Designing a minibinder against Rhizopus profilin

The chemical problem at this site on profilin, an actin-binding protein, here from Rhizopus, was to satisfy greasy and charged groups lying side by side. The surface combined hydrophobic side chains and accessible backbone on a set of strands with lysines and, on a nearby helix, glutamates. Covering nonpolar atoms is generally favorable, but a polar group that loses its water needs a partner in return.

The target sequence was: MNWQKYINELVKTEHVAEAAIIELKTGEVLASTSGLNLLPSEAAGIAVLSRDYNHVFAQGVRVAGITYMGLKADATSIYGKRGTTGVTIAKSNHVVVVGTYTDGMKPESSEKAIEQLAAQLIQSGH

The starting binder, 64 residues long, was: SLEEKRQALIADIEELIRQKEAKGKPTTNLKVWHARLKQFPKDKSLVDVLRMLFDRAKREFDAQ

Predicted starting complex, target first:
Amino acid sequence: MNWQKYINELVKTEHVAEAAIIELKTGEVLASTSGLNLLPSEAAGIAVLSRDYNHVFAQGVRVAGITYMGLKADATSIYGKRGTTGVTIAKSNHVVVVGTYTDGMKPESSEKAIEQLAAQLIQSGH
Amino acid sequence: SLEEKRQALIADIEELIRQKEAKGKPTTNLKVWHARLKQFPKDKSLVDVLRMLFDRAKREFDAQ
Repeated sequence: MNWQKYINELVKTEHVAEAAIIELKTGEVLASTSGLNLLPSEAAGIAVLSRDYNHVFAQGVRVAGITYMGLKADATSIYGKRGTTGVTIAKSNHVVVVGTYTDGMKPESSEKAIEQLAAQLIQSGH
Repeated sequence: SLEEKRQALIADIEELIRQKEAKGKPTTNLKVWHARLKQFPKDKSLVDVLRMLFDRAKREFDAQ
């Protein structure tokens, strides 16, 4: 599987500033934009977070040294916000897709792009 | 104004919570949004984002 292709397609939408794909089982980063400097502990935390919605609302979501205030957590996705920036996390059967947006990007468009990729991966067996 | 937008959204959230509870539907995200609007009354980007999230949730509820 060429995970970097999916990352490149997300960025091409112009609704996603940085992105990563993380293996759910291991917390391993399978692909990432070069500007997203996820620590291994952050990637592992994101993989676990998809199963712990109370943590999302109480503690937020940590990505690349930034803590985003949790706004939504359910089976579809997790949204976090920090000022005019934010993060979307959506899982498939085997991976988690993470995407950020910055000022000037539309949050709903960014969220949809991340959720659509996760859904596409489910359909492809991932 | 920001305060007018915030108050309108709070009222809309409270009404959708009532409607969902009457049908036994989950309201966790709505209750979080309600609390965030009280915690950060001057955050325009938060009000704008939560309006979009609310409008999506309302459309989904009405479609059921």

Nothing was tested at the bench, so every structure and every effect on binding described here was a model's prediction.

At the start, the binder met the target mainly through its second and third helices. From helix 2, Val32 lay against the target's Phe57, while Asn29, Trp33 and Arg36 made hydrogen bonds to the target's backbone. In the connecting loop, Phe40 rested on the target's Met69 and Asp43 paired with its Lys81. Helix 3 spread nonpolar side chains over the target's Met69, Leu71, Tyr79, Lys81 and Pro107, and reached its Glu108 and Glu111 with arginines. A script made each variant from the best design so far, which we will call the parent sequence. All substitutions were in the binder.

1. Ala22Lys scored about level with the parent sequence. Position 22 sat in helix 1, and neither the small alanine nor the long, positive lysine kept up any contact with the target. The added charge apparently had nothing to act on, and the substitution was not kept.

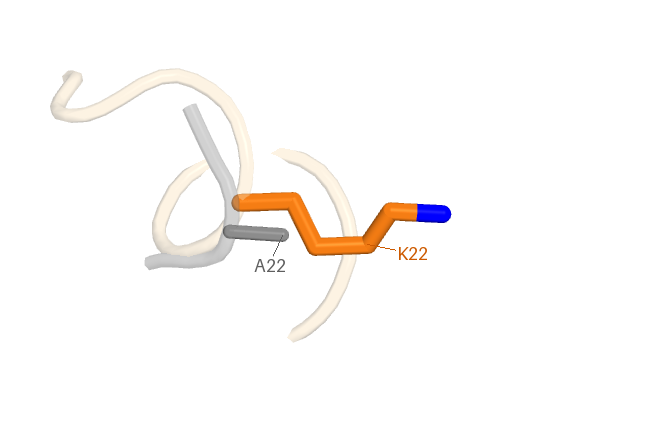
Ala22Lys is shown with the old side chain in gray and the new one in orange; target residues are blue in these close-ups, though none is near enough to appear here. Here and below, any dashes link polar atoms that lie close in one sampled model; only those that persist from model to model count as bonds in the text.

2. Phe40Tyr was expected neither to help nor to hurt. This loop residue leaned on the target's Met69 both before and after. Tyrosine preserves the aromatic ring, a good partner for methionine, and its extra hydroxyl found no hydrogen bond on the target, which probably explained the tie. Phe40 stayed.

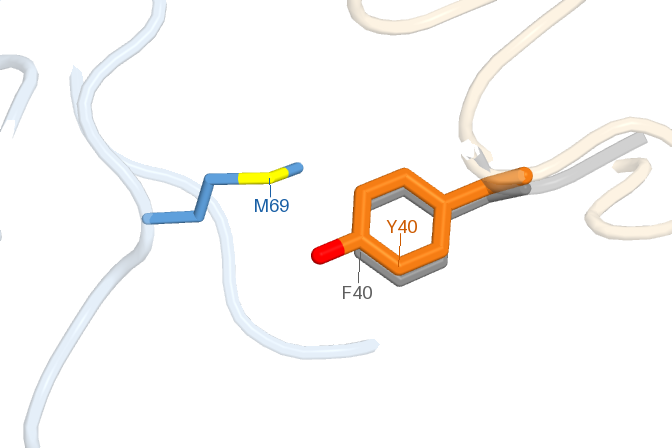
Phe40Tyr is shown beside the target's Met69.

3. Val32Ile + Arg36Met scored far below the parent sequence. In helix 2, Val32 had touched the target's Phe57, while Arg36 had lain along its Met69 and hydrogen-bonded to the backbone of its Phe57 and Gly70. The model could not place the variant reliably, leaving no new contacts to read. Methionine cannot donate arginine's hydrogen bonds and isoleucine needs more room than valine, but the blame could not be divided between them.

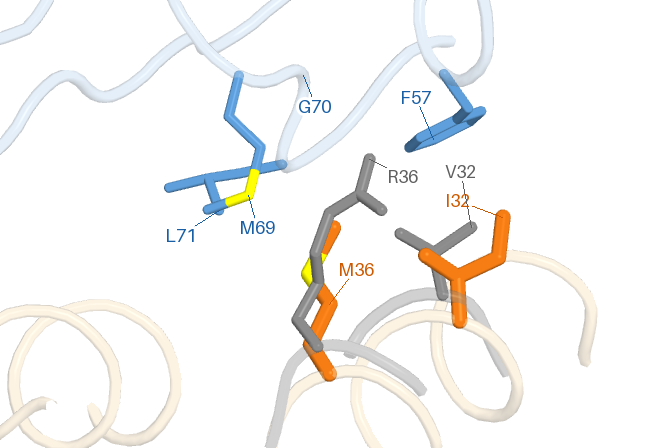
Val32Ile + Arg36Met is shown with the target's Phe57, Met69, Gly70 and Leu71.

4. Leu53Lys + Arg56Tyr made the design far less likely to bind, by the model. In helix 3, Leu53 had covered the target's Leu71 and Tyr79, and Arg56 had made a hydrogen bond to that tyrosine and salt bridges to the target's Glu108 and Glu111. No dependable bound arrangement emerged afterward. One substitution put a charge on a nonpolar patch and the other removed a charge from beside two acids, so either could have been costly.

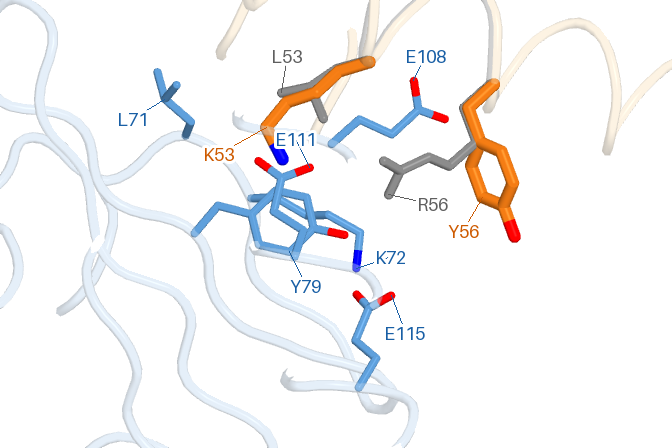
Leu53Lys + Arg56Tyr is laid onto the earlier design's pose, with the target's Leu71, Lys72, Tyr79, Glu108, Glu111 and Glu115.

5. Arg36Ala scored about the same as the parent sequence. Alanine gave up the arginine's backbone hydrogen bonds and its contact with the target's Met69. Elsewhere, the binder's Thr28, Leu46 and Val49 picked up the target's Phe57, Leu71 and Tyr79, respectively, while its own Phe40, Leu53 and Arg56 each lost an interaction. This resettling may have offset the loss, and it showed that a well-connected residue can still be dispensable. With no gain, Arg36 was retained.

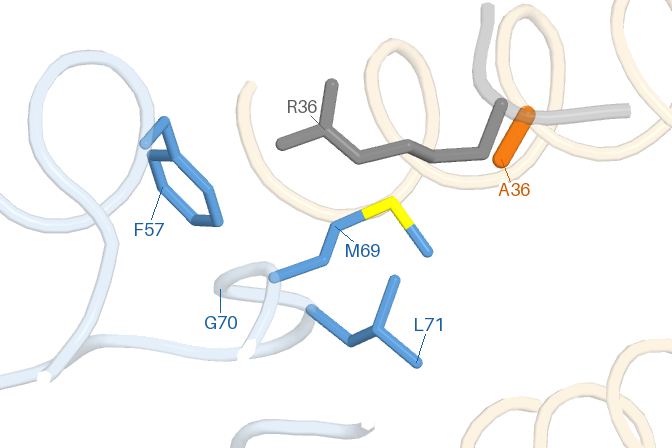
Arg36Ala is shown near the target's Phe57, Met69, Gly70 and Leu71.

6. Arg36His + Leu46Phe was expected to hurt binding badly. Leu46, early in helix 3, had nestled against the target's Met69 and Lys81, and Arg36 had shared that methionine. The variant's position on the target was uncertain. Two rigid rings around Met69 might have fitted poorly where more adaptable chains had been, though neither substitution was tried alone.

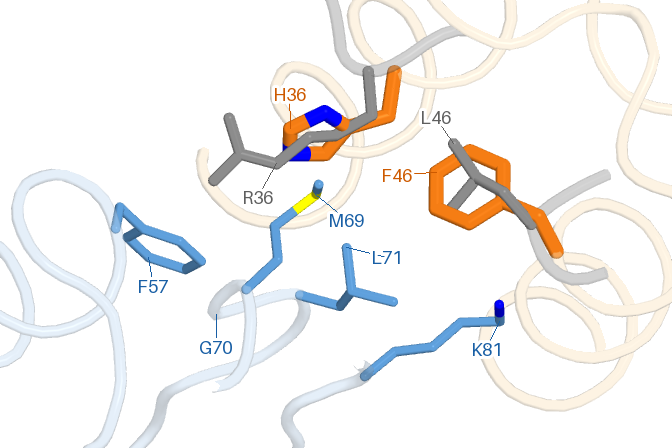
Arg36His + Leu46Phe is shown among the target's Phe57, Met69, Gly70, Leu71 and Lys81.

7. Gln19Leu left the design about as likely to bind as before, by the model. Neither the glutamine nor the leucine at this helix 1 position made a lasting contact with profilin. Extra hydrophobic surface seemed to bring nothing when it had no target surface to cover, and the parent sequence stood.

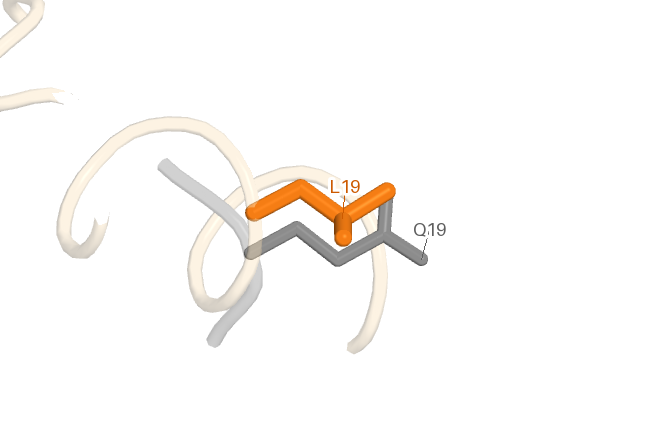
Gln19Leu is shown with no target residue close enough to be drawn.

8. Val32Ala + Arg36Ala scored far below the parent sequence. The model found no trustworthy placement for it. Since Arg36Ala alone had been neutral, the comparison pointed to the shortening of Val32, which had supplied a contact with the target's Phe57. That inference held only with Arg36 also gone: both residues had engaged Phe57, and the binder may have tolerated losing one hold there but not both.

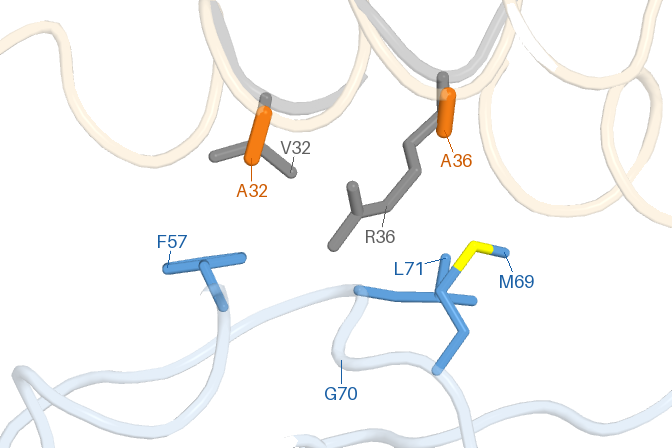
Val32Ala + Arg36Ala is shown with the target's Phe57, Met69, Gly70 and Leu71.

9. With Arg36Met + Ser45Val, the design was less likely to bind, by the model. Ser45, in helix 3, had hydrogen-bonded to the target's Lys81 and to the backbone of its Gly83, and Arg36 had also bonded to target backbone. Neither new side chain could do so. Covering polar groups without partnering them was a plausible cost, but the complex was too uncertain to confirm it, and the two effects could not be separated.

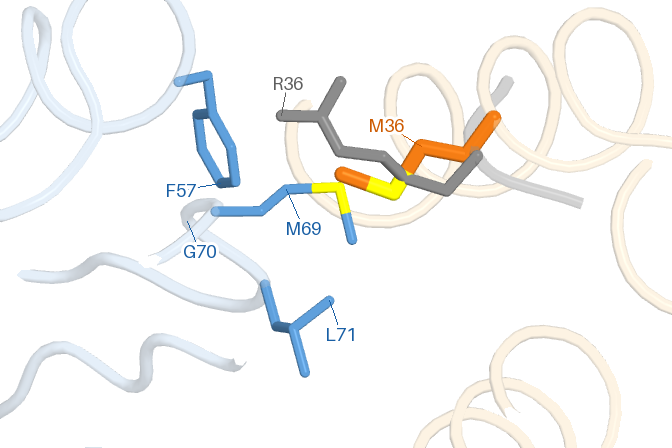
Arg36Met is shown beside the target's Phe57, Met69, Gly70 and Leu71.

10. Val32His was expected to hurt. Valine had offered a compact, nonpolar surface to the target's Phe57, and with histidine the model no longer settled on a clear binding arrangement. The larger, rigid ring may have been the wrong shape for that space, although there were no new contacts to check this against.

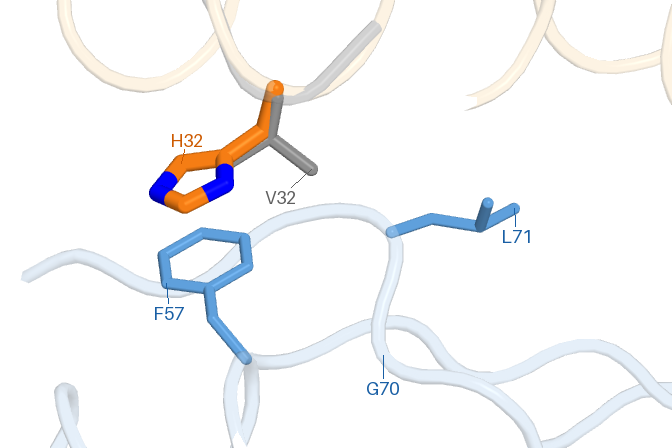
Val32His is shown near the target's Phe57, Gly70 and Leu71.

11. Arg36Leu scored below the parent sequence. Its placement on the target was unreliable. Losing the hydrogen bonds to the target's Phe57 and Gly70 could not be the whole reason, because alanine had lost them without penalty. Perhaps the branched leucine crowded that backbone or screened it from water, whereas arginine could bond to it and alanine left it room.

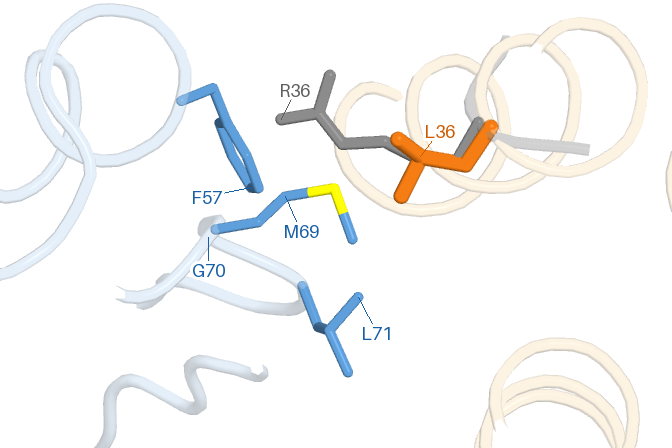
Arg36Leu is shown with the target's Phe57, Met69, Gly70 and Leu71.

12. Met52Arg scored far above the parent sequence. In helix 3, methionine had rested on the target's Pro107; arginine instead lay along the target's Glu108 and formed a salt bridge with its Glu111. A long chain ending in a positive group appeared well suited to this acidic stretch of helix. Elsewhere, the binder's Thr28 gained a contact with the target's Phe57, and Val49 took over from Leu50 and Leu53 against the target's Leu71. This variant became the parent sequence.

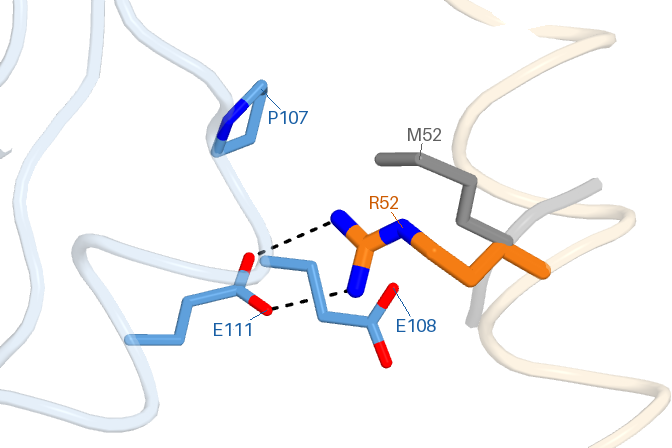
Met52Arg is shown beside the target's Pro107, Glu108 and Glu111.

13. Arg36Tyr + Arg52Trp was less likely to bind than the new parent sequence, by the model. Tyr36 covered the target's Met69, Gly70 and Leu71, keeping the backbone hydrogen bond to Gly70 but not the one to Phe57. Trp52 lay against the target's Glu108 and Lys112 and made a hydrogen bond to Glu111 in place of the salt bridge. The binder's Arg56 also gained a salt bridge to the target's Glu115. The broader packing possibly failed to repay the lost charge pairing at position 52, but either ring could have contributed.

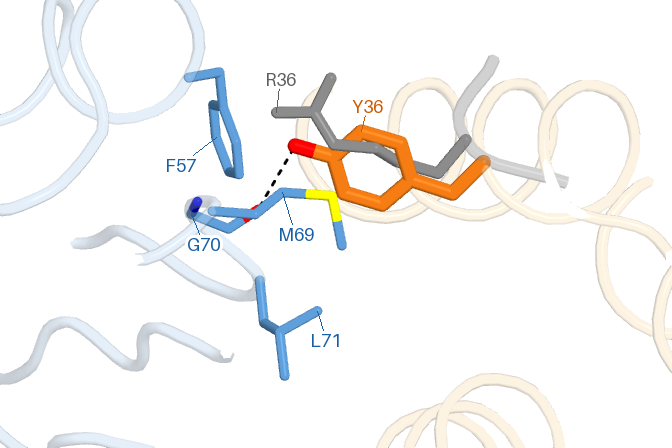
Arg36Tyr is shown among the target's Phe57, Met69, Gly70 and Leu71.

14. Arg36Lys + Arg52Lys was expected to hurt a great deal. Lys36 still touched the target's Met69 but made no backbone hydrogen bonds, and Lys52 only grazed the target's Glu108, with no salt bridge to Glu111. The binder's Leu50 replaced Val49 on the target's Leu71. Both charges had been preserved, so charge alone was evidently insufficient. Arginine's longer reach and flat, multiply hydrogen-bonding tip probably mattered at one or both positions.

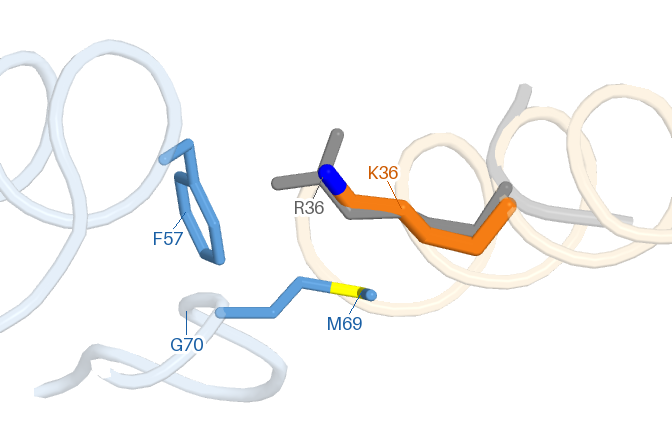
Arg36Lys is shown near the target's Phe57, Met69 and Gly70.

15. Glu3Asp + Arg52Met scored far below the parent sequence. Position 3, in helix 1, had no stable contact with the target in either form. The restored Met52 touched the target's Glu108 but could not form the salt bridge to Glu111, and the binder's Leu50 again replaced Val49 on the target's Leu71. Because Met52Arg alone had produced a large gain, its reversal was the likely cause of this drop. Arg52 stayed.

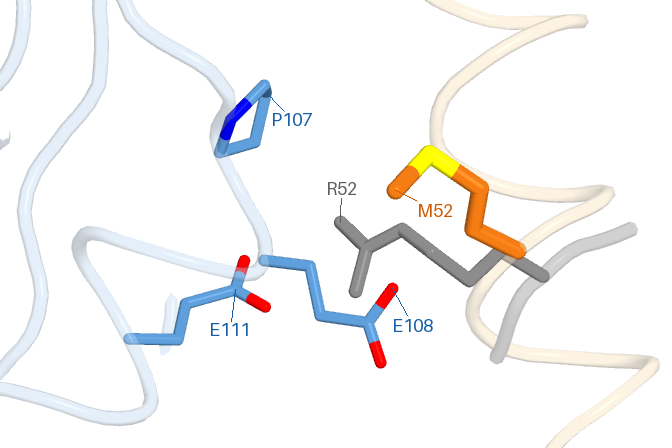
Arg52Met is shown with the target's Pro107, Glu108 and Glu111.

16. Val32Asn + Val49Ile made the design more likely to bind, by the model. Asn32 kept the contact with the target's Phe57, so a compact polar residue could serve there. In helix 3, Val49 had touched the target's Leu71 and Lys81, whereas Ile49, one carbon larger, spanned Lys81 and Pro107. The binder's Asn29 and Leu46 gained contacts with the target's Phe57 and Leu71, respectively, and Arg52 added a salt bridge to the target's Glu108. This comparison alone could not apportion the credit, and both substitutions passed into the parent sequence.

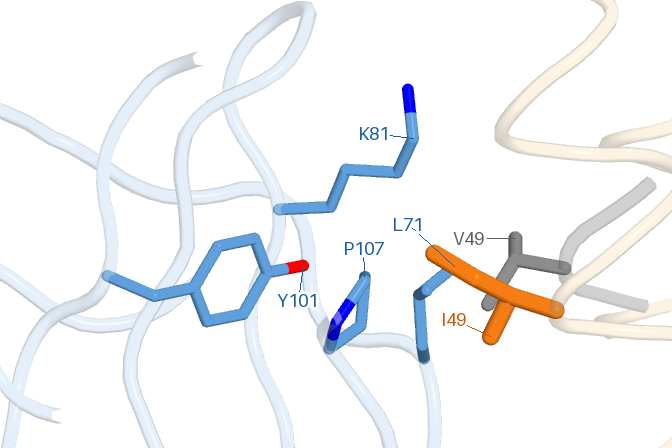
Val49Ile is shown among the target's Leu71, Lys81, Tyr101 and Pro107.

17. Ile49Val scored below the parent sequence. Valine returned to the target's Leu71 and Lys81 and let go of Pro107. The binder's Leu46 lost Leu71 and its Arg52 lost the salt bridge to the target's Glu108, although Asn29 gained a contact with the target's Lys72. With Asn32 unchanged, this isolated a benefit from isoleucine, whose extra carbon may have seated helix 3 more favorably. Whether Asn32 helped in its own right remained open, and Ile49 was kept.

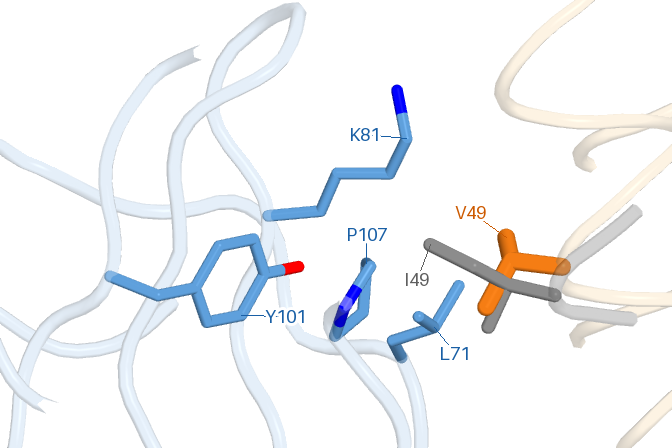
Ile49Val is shown with the target's Leu71, Lys81, Tyr101 and Pro107.

The best design overall was variant 16, carrying Val32Asn + Val49Ile + Met52Arg relative to the start. It scored far above the starting binder, and its interface was predicted with confidence.

Its sequence was: SLEEKRQALIADIEELIRQKEAKGKPTTNLKNWHARLKQFPKDKSLVDILRRLFDRAKREFDAQ

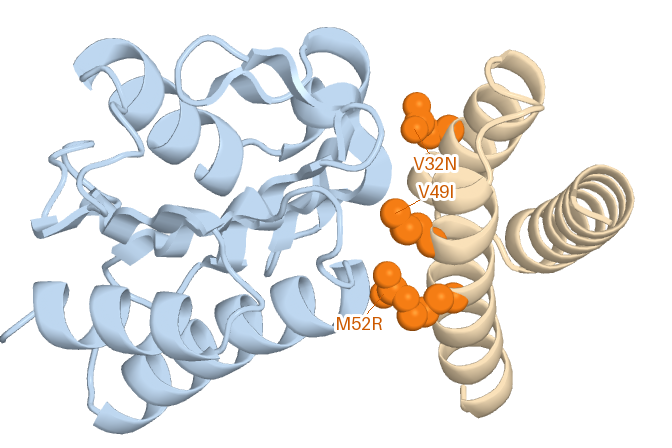
The whole final complex is shown with the target in pale blue, the binder in pale orange and the side chains that differ from the start as orange spheres.

So what did this target want from a binder? Most clearly, the predictions favored arginine at binder position 52, reaching the target's Glu108 and Glu111. Methionine scored far lower there, and lysine and tryptophan appeared only in double substitutions that lost ground. At position 49 they favored isoleucine over valine, filling the space by the target's Lys81 and Pro107. At position 32 they favored a compact side chain, valine or asparagine, against the target's Phe57. Position 36 accepted arginine, which bonded to the target's backbone, or alanine, which stayed clear of it.

Around these, the final model placed the binder's Thr28 and Asn29 on the target's Phe57, with Asn29 and Trp33 hydrogen-bonding to strand backbone. The binder's nonpolar Phe40, Leu46 and Leu53 covered the target's Met69, Leu71 and Tyr79, and its polar Asp43 and Ser45 partnered the target's Lys81. The binder's Arg56 still bonded to Tyr79, but had lost its starting salt bridges and sat near the like charge of the target's Lys72. Most of these supporting positions were never varied alone, so their individual worth was uncertain.

The predictions argued against histidine at 32, leucine at 36, trimming both of those positions to alanine, combining lysine at 53 with tyrosine at 56, and treating lysine as a stand-in for arginine. The single substitutions in helix 1 made no appreciable difference. What they favored was side chains matched to their patch of profilin in length and shape as well as in charge.